# Minibinder design against Arp2/3 complex subunit 3

A tryptophan on a short helix is the landmark of this site on actin-related protein 2/3 complex subunit 3, which also takes in a second helix, the loop after it and the N-terminal stretch. The binder is a 68-residue helical minibinder. All structures and binding outcomes here are computed, with none measured.

Target sequence: MPVYKSQFNETKGTTVCKTVVLPIKSGLSGPCPSLPEGKDDIIDEALISFRCNVLHTTFSQPGPADLTLCYLTIYIGEMLRFLKKTATKAEAKKKAVQISHSNNFSIPGDDGFCLPGFFGKPTSKSEADTIRSYYRQLREELTIRLIDVIYNKDGTQNKWWFQFYKKSFMGIDKAT

Starting binder: ESDIEKILRRLNALTKEQRKLLVQVFVEHPYLYKSIRKNIVEEIGKDQPKLVKEVLKLMDEMMKKYGQ

A model of the two together, with the target as the first chain:
């Protein structure tokens, strides 16, 4: 978990697994409400705060958005480790987008979910379907934005993003 | 190892390049920096004030050195 509280902990929305479905800037299909351009969303917050993950600590009382922020932080780390040796932006985008489109990832309540004990287990198939579609939309959108920031205009990898790619967040390497 | 001890160890292990990157984030996002300092004092290090002082001193030194 980042060492700070998310600015979105008081945002109202559909509650699912103790987190909240937050609005994002996205043209992608999914349950997130629309957010106008020019405002930060939870994905921006995760990208901005990721480089502070060296200050990572155990969370004792996470708010609803803090849960999603932790998840996205783990996801960024996973993707950077996967993409470290990728030759081109186009190759990186193809590989990362394929991963992000998958519905085959762990959700709260699954064995192997990356943050057990923090999220609420789904209490219905509807809640399970909601968190899965929500987190798939977040994974897809974050992946697109991540690719855009980790490659320079000349197509080379941004060295600064990969300074922490080997480090685990909370001892966790994958958001699966 | 407590959370504040972990933060101190990790800050001390940062390379010069990593320190510059961290400071750049704090300069560009002062809300984030303020929130981190508050959380370190009020939650993470509330029982270990001497370690909090060390962490904040390191953060202040990095901000002074690279925060231009």
């Amino acid at each position: 978990m980042p060492v700070y509280k998310s600015q979105f902990n008081e945002t109202k929305g559909t509650t699912v697994c103790k987190t909240v479905v937050l609005p994002i800037k996205s043209g992608l299909s999914g349950p997130c409400p629309s957010l106008p351009e020019g405002k930060d969303d939870i994905i921006d917050e995760a990208l901005i705060s990721f480089r502070c993950n060296v200050l990572h600590t155990t969370f004792s009382q996470p708010g609803p958005a803090d849960l999603t922020l932790c998840y996205l932080t783990i996801y960024i780390g996973e993707m950077l480790r996967f993409l470290k040796k990728t030759a081109t932006k186009a190759e990186a985008k193809k590989k990362a987008v394929q991963i992000s489109h998958s519905n085959n990832f762990s959700i709260p309540g699954d064995d192997g979910f990356c943050l057990p004990g923090f999220f609420g287990k789904p209490t219905s198939k509807s809640e399970a379907d909601t968190i899965r579609s929500y987190y798939r939309q977040l994974r897809e959108e974050l992946t697109i934005r991540l690719i855009d920031v980790i490659y320079n205009k000349d197509g080379t990898q941004n060295k600064w993003w990969f300074q922490f790619y080997k480090k685990s967040f909370m001892g966790i390497d994958k958001a699966t | 190892e407590s959370d504040i001890e972990k933060i101190l160890r990790r800050l001390n292990a940062l390379t010069k390049e990593q320190r510059k990157l961290l400071v750049q984030v704090f300069v560009e996002h002062p809300y984030l920096y303020k929130s981190i300092r508050k959380n370190i004092v009020e939650e993470i290090g509330k029982d270990q004030p001497k370690l909090v002082k060390e962490v904040l001193k390191l953060m202040d030194e990095m901000m002074k050195k690279y925060g231009q």

Each round makes swaps in the running best, which at first is the starting binder. Swapped residues always belong to the binder, and the partners they touch belong to the target.

Round 1. Leu14Phe + Leu32Arg replaces a loop leucine resting on target Val54 and a helix 3 leucine on Tyr4. If these swaps go ahead, the running best is predicted to remain much the better binder. The variant has no reliable modelled placement, perhaps because a charge or a larger ring fits poorly at these nonpolar contacts.

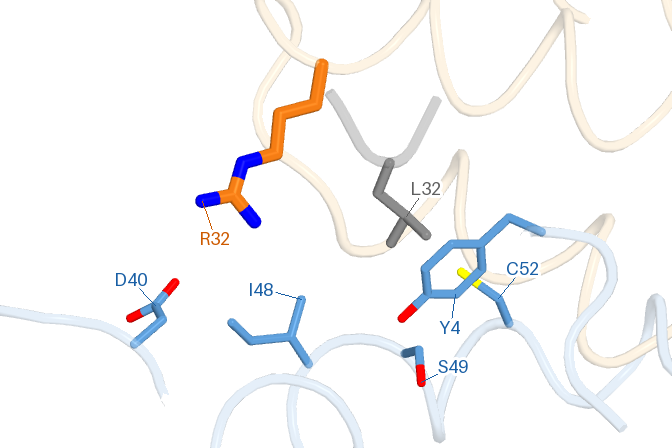
Leu32Arg, laid onto the earlier pose, with the old side chain gray, the new one orange and target residues including Tyr4, Ile48 and Cys52 blue. Here and below, any dashes link polar atoms that lie close in one sampled model; the text follows the consensus of the predictions, so the two can differ.

Round 2. His29Trp + Ile36Trp + Glu43Ala changes a loop histidine on target Ile48, an isoleucine against Val3, Tyr4 and Cys52, and a glutamate grazing Lys5 and Ser60. This binder is predicted to underperform the running best badly. No convincing complex emerges, and the tryptophans may simply be too bulky.

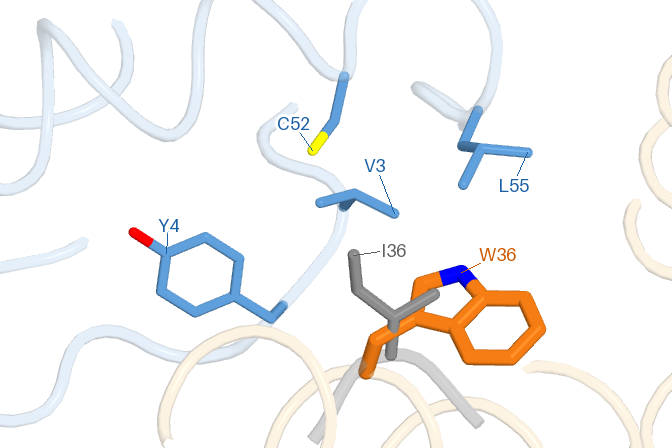
Ile36Trp beside target Val3, Tyr4, Cys52 and Leu55.

Round 3. Ile7Tyr + Ser35Thr alters a helix 1 contact with target Leu55 and a helix 3 contact with Tyr4. Judged against the running best, the modelled hold is looser. Both positions keep their partners, but binder Asp3 and Arg10 stop packing against Thr57 and Val54 respectively, suggesting that helix 1 shifts.

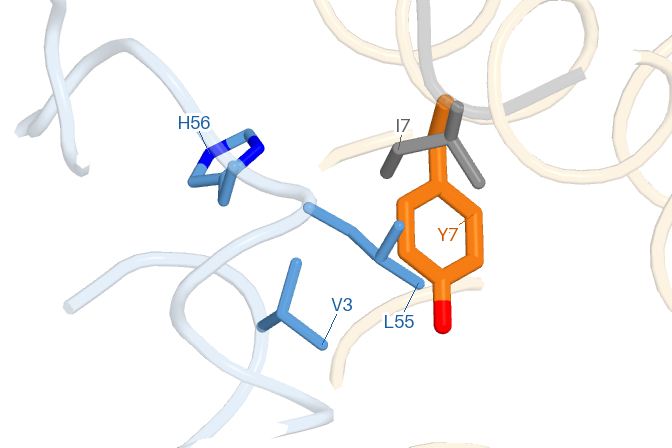
Ile7Tyr with target Val3, Leu55 and His56.

Round 4. Ile7Tyr + Leu21Asp + Ile44Tyr replaces an isoleucine on target Leu55, a helix 2 leucine on Trp160 and Gln163, and a helix 3 isoleucine on Val3 and Thr57. Affinity is estimated to be higher than that of the running best, and all three swaps carry forward. Asp21 forms a salt bridge with target Arg51 and lies against Trp160 and Phe164, while Tyr7 keeps Leu55 and Tyr44 meets Met1. Giving the arginine a polar partner plausibly helps, though no swap is isolated.

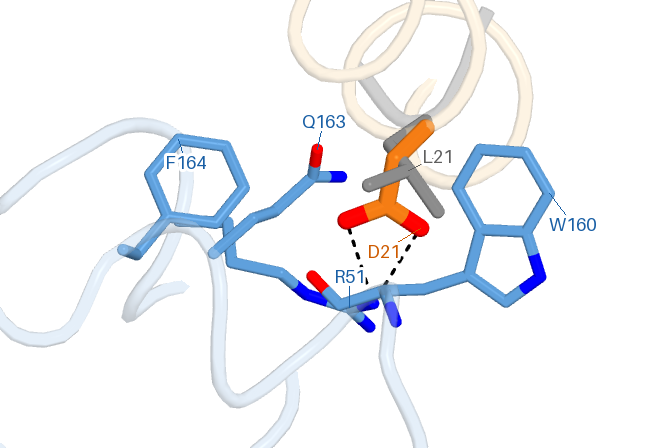
Leu21Asp among target Arg51, Trp160, Gln163 and Phe164.

Round 5. Lys6Met + Glu17Ser + Leu32Ser changes a lysine on target Thr57, a glutamate on Trp160 with a backbone hydrogen bond to Gln163, and a leucine against Tyr4, Ile48 and Ser49. If these swaps go ahead, the running best is expected to stay far ahead as a binder. The variant cannot be placed with confidence, possibly because the serines leave both target rings poorly covered.

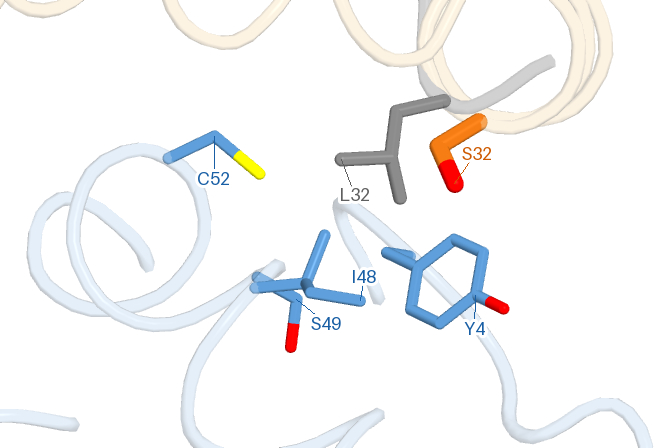
Leu32Ser, laid onto the earlier pose, with target Tyr4, Ile48, Ser49 and Cys52.

Round 6. Thr15Ser removes a methyl group from a loop residue that only brushes target Gln163. This binder is predicted to underperform the running best. Ser15 is just as marginal, but binder Glu17 loses its backbone bond to Gln163 and Asp21 leaves Phe164. The branched threonine may steady the approach to helix 2.

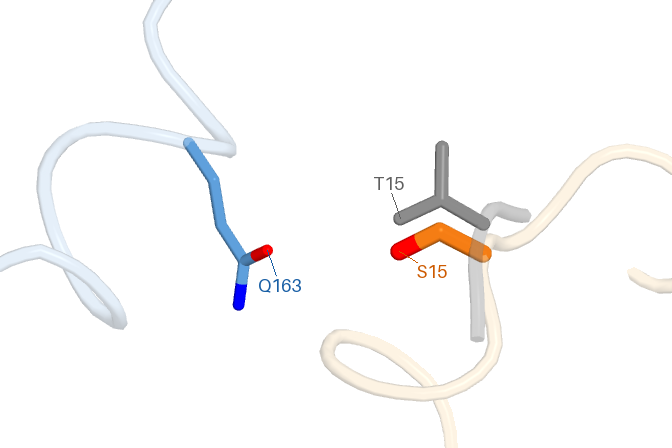
Thr15Ser near target Gln163.

Round 7. Leu11Glu + Asp21Glu charges a position that skims target Leu55 and lengthens the aspartate touching Arg51, Trp160 and Phe164. Against the running best, the computed hold is much looser. Glu21 keeps the salt bridge and Trp160 but loses Phe164, Glu11 finds no lasting partner, and binder Tyr7 comes off Leu55. The salt bridge alone seems insufficient, and a charge near Leu55 may disturb that nonpolar patch.

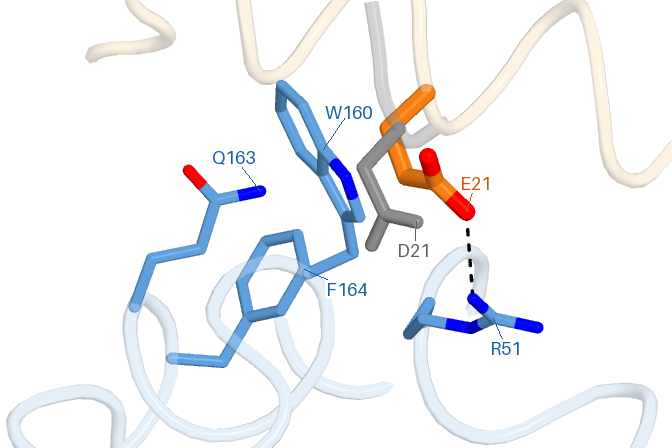
Asp21Glu with target Arg51, Trp160, Gln163 and Phe164.

Round 8. Val25Leu + Leu32Phe enlarges a valine just within reach of target Ile48 and Arg51, and the leucine on Tyr4, Ile48 and Ser49. Estimated affinity is far lower than that of the running best. Leu25 meets Arg51 and Phe32 keeps the old partners, but helix 1 loses packing at Thr57 and Thr58. The added bulk may tilt the binder away from that loop.

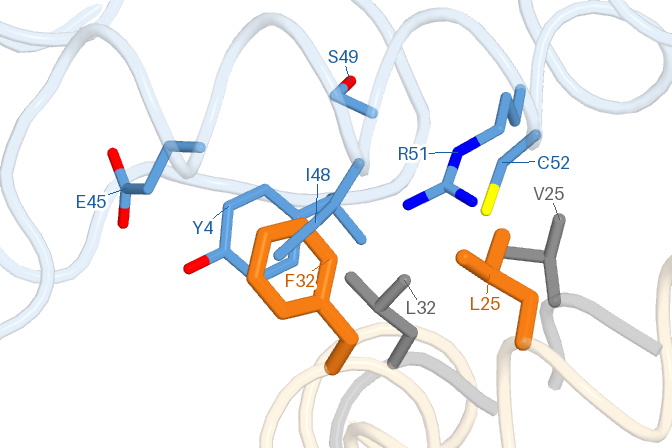
Val25Leu + Leu32Phe with target Tyr4, Ile48, Ser49 and Arg51.

Round 9. Asp3His + Tyr44Met replaces an aspartate hydrogen-bonded to target Thr58 and the tyrosine on Met1. With these swaps made, the running best is predicted to be the better binder by a wide margin. His3 scarcely reaches Thr57 and Thr58, and Met44 only grazes His56. Losing either earlier contact could account for the drop.

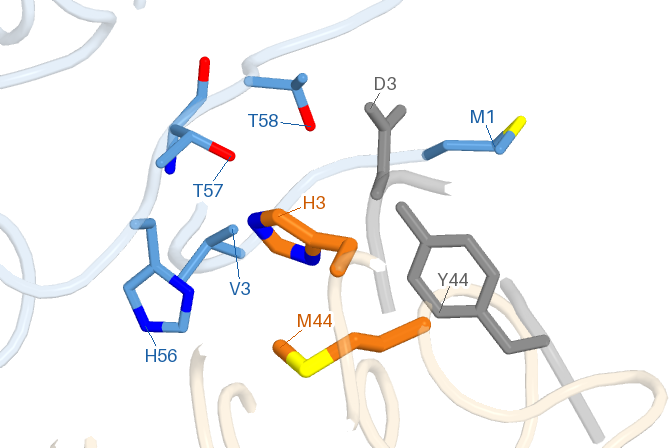
Asp3His + Tyr44Met with target Met1, His56, Thr57 and Thr58.

Round 10. Ile40Lys + Glu43Thr + Tyr44Ser changes helix 3 around target Met1, which Ile40 brushes and the other two lie against, with Glu43 also hydrogen-bonded to Ser60. This binder is predicted to fall far short of the running best. Lys40 makes faint contact with Pro2, while Thr43 and Ser44 have no stable partners, probably because they are too short to reach.

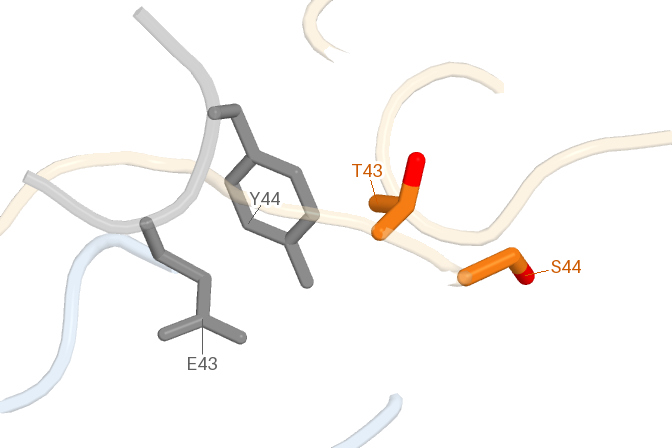
Glu43Thr + Tyr44Ser, with the old binder laid onto the new pose.

Round 11. Tyr31Ile replaces a helix 3 ring that rests on target Tyr4. Judged against the running best, the predicted hold is far looser. No dependable bound arrangement appears, which suggests that a shorter, branched side chain cannot stand in for the contact between two rings.

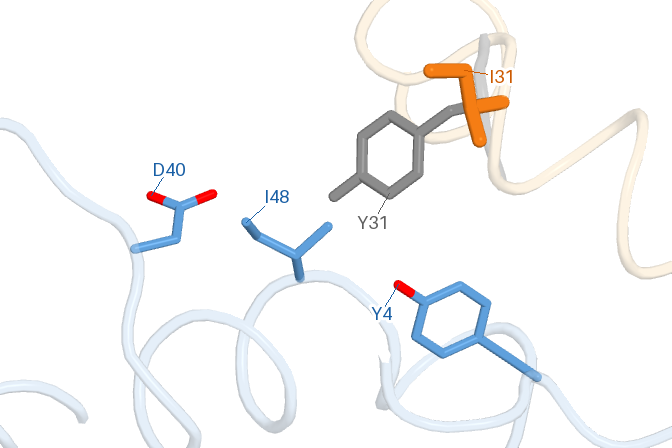
Tyr31Ile with target Tyr4, Asp40 and Ile48.

Round 12. Glu17Met changes the helix 2 glutamate that lies on target Trp160 and has a backbone bond to Gln163. Affinity is estimated to be higher than that of the running best, so the swap is kept. Met17 retains both contacts, and binder Asp21 loses its packing on Arg51 but keeps the salt bridge. The contacts do not explain the gain, though a flexible nonpolar chain likely suits the indole ring better than a carboxylate does.

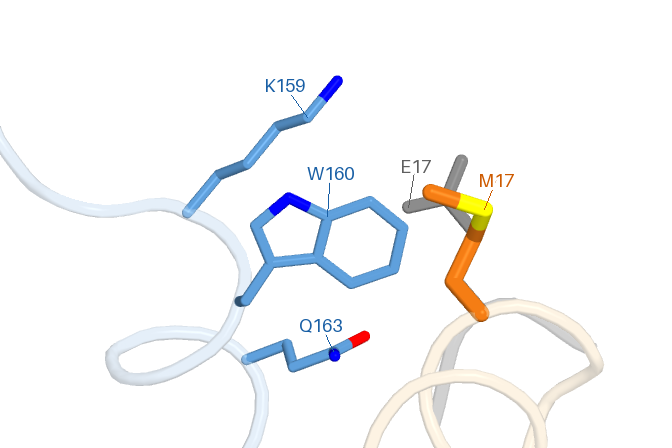
Glu17Met with target Lys159, Trp160 and Gln163.

Round 13. Lys6Arg + Leu22Lys + Tyr31Met alters the lysine on target Thr57, a leucine on Arg51 and Cys52, and the tyrosine on Tyr4. If these swaps go ahead, the running best is expected to remain much the stronger binder. The variant's placement is uncertain. Loss of the ring at 31 and a positive charge beside target Arg51 are both plausible causes.

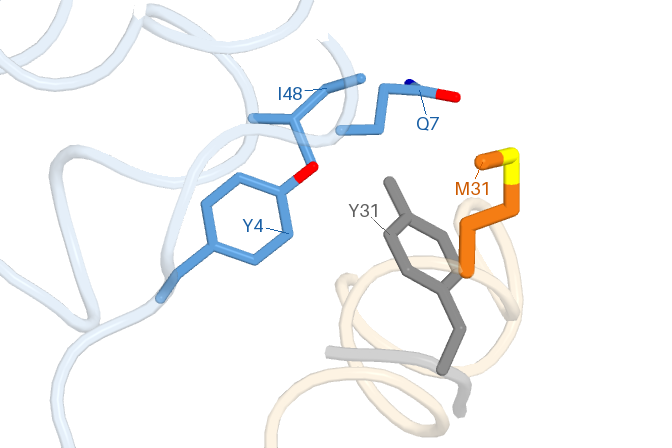
Tyr31Met with target Tyr4, Gln7 and Ile48.

Round 14. Met17Gln puts an amide in place of the methionine that covers target Trp160 and shares a backbone bond with Gln163. This binder is predicted to underperform the running best by a large margin. Gln17 keeps both contacts, although binder Gln18 loses a backbone bond to Gln163. Since glutamine and glutamate both trail methionine, nonpolar character appears to matter here beyond simply removing a charge.

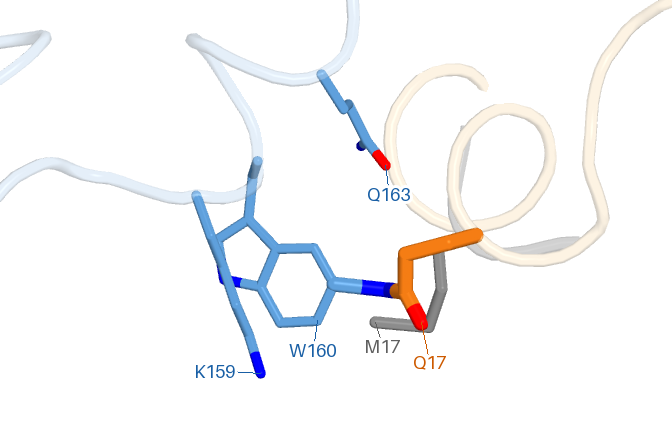
Met17Gln with target Lys159, Trp160 and Gln163.

Round 15. Asp21Leu + Leu32Ala replaces the aspartate that pairs with target Arg51 and touches Trp160 and Phe164, and trims the leucine on Tyr4, Ser49 and Cys52. Against the running best, the modelled hold is much looser. Leu21 touches Trp160 and Gln163, Ala32 keeps only Tyr4, and binder Met17 and Gln18 lose backbone bonds to Gln163. Removing the arginine's polar partner may be costly, as may the smaller side chain at 32.

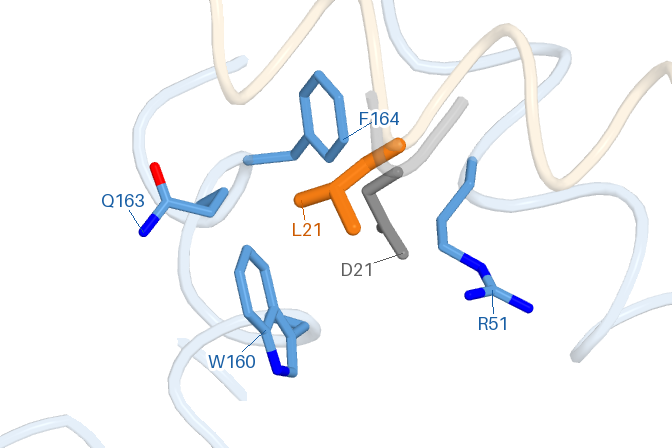
Asp21Leu with target Arg51, Trp160, Gln163 and Phe164.

Round 16. Asp21Ser + Leu32Val shortens the same aspartate at target Arg51, Trp160 and Phe164, and the same leucine on Tyr4, Ser49 and Cys52. Estimated affinity is higher than that of the running best, and both swaps are kept. Ser21 hydrogen-bonds to Arg51 and the backbone of Trp160 while touching both rings, and binder Lys20 now reaches Trp160. As in round 15, position 32 keeps only Tyr4 and the backbone bonds to Gln163 are lost, so those losses alone do not explain that earlier drop. A small polar residue at 21 probably fits well, though valine may contribute.

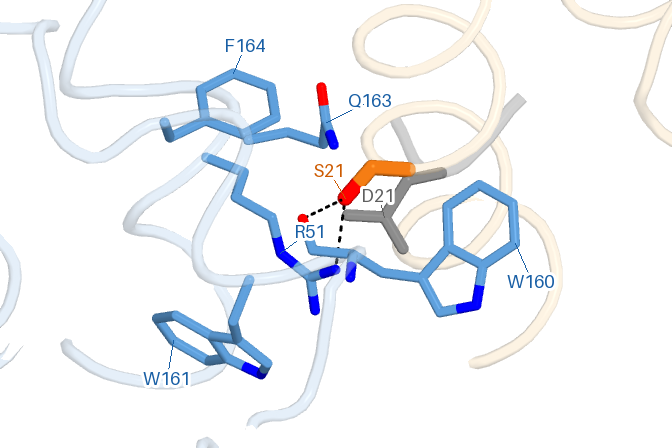
Asp21Ser with target Arg51, Trp160, Trp161, Gln163 and Phe164.

The best design overall comes from round 16. It carries Ile7Tyr + Glu17Met + Leu21Ser + Leu32Val + Ile44Tyr and is predicted to bind far better than the starting binder, with a confidently modelled interface.

Final binder: ESDIEKYLRRLNALTKMQRKSLVQVFVEHPYVYKSIRKNIVEEYGKDQPKLVKEVLKLMDEMMKKYGQ

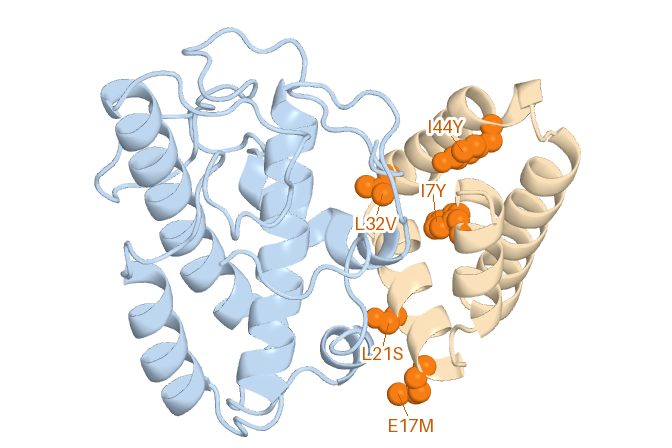
The final complex, with the target pale blue, the binder pale orange and side chains that differ from the start shown as orange spheres.

Around target Trp160 and Arg51, the predictions favor a flexible nonpolar residue such as methionine at binder position 17 and a short hydrogen-bonding one, serine or aspartate, at 21, with threonine kept at 15. At target Tyr4 and Cys52, they favor tyrosine at 31 and medium-sized aliphatic residues at 22, 32 and 36. Along the target loop from His56 to Ser60 and the adjoining Leu55, the favored design packs with Asp3, Lys6 and Tyr7 and makes hydrogen bonds through Arg10, Glu43 and Tyr44.

The predictions argue against glutamate or glutamine at 17, losing the ring at 31, charges at 11, 22 or 32, extra bulk at 25, 29, 32 or 36, and short side chains at 43 and 44. Only the preferences at 15, 17 and 31 rest on single swaps, so the others are less certain.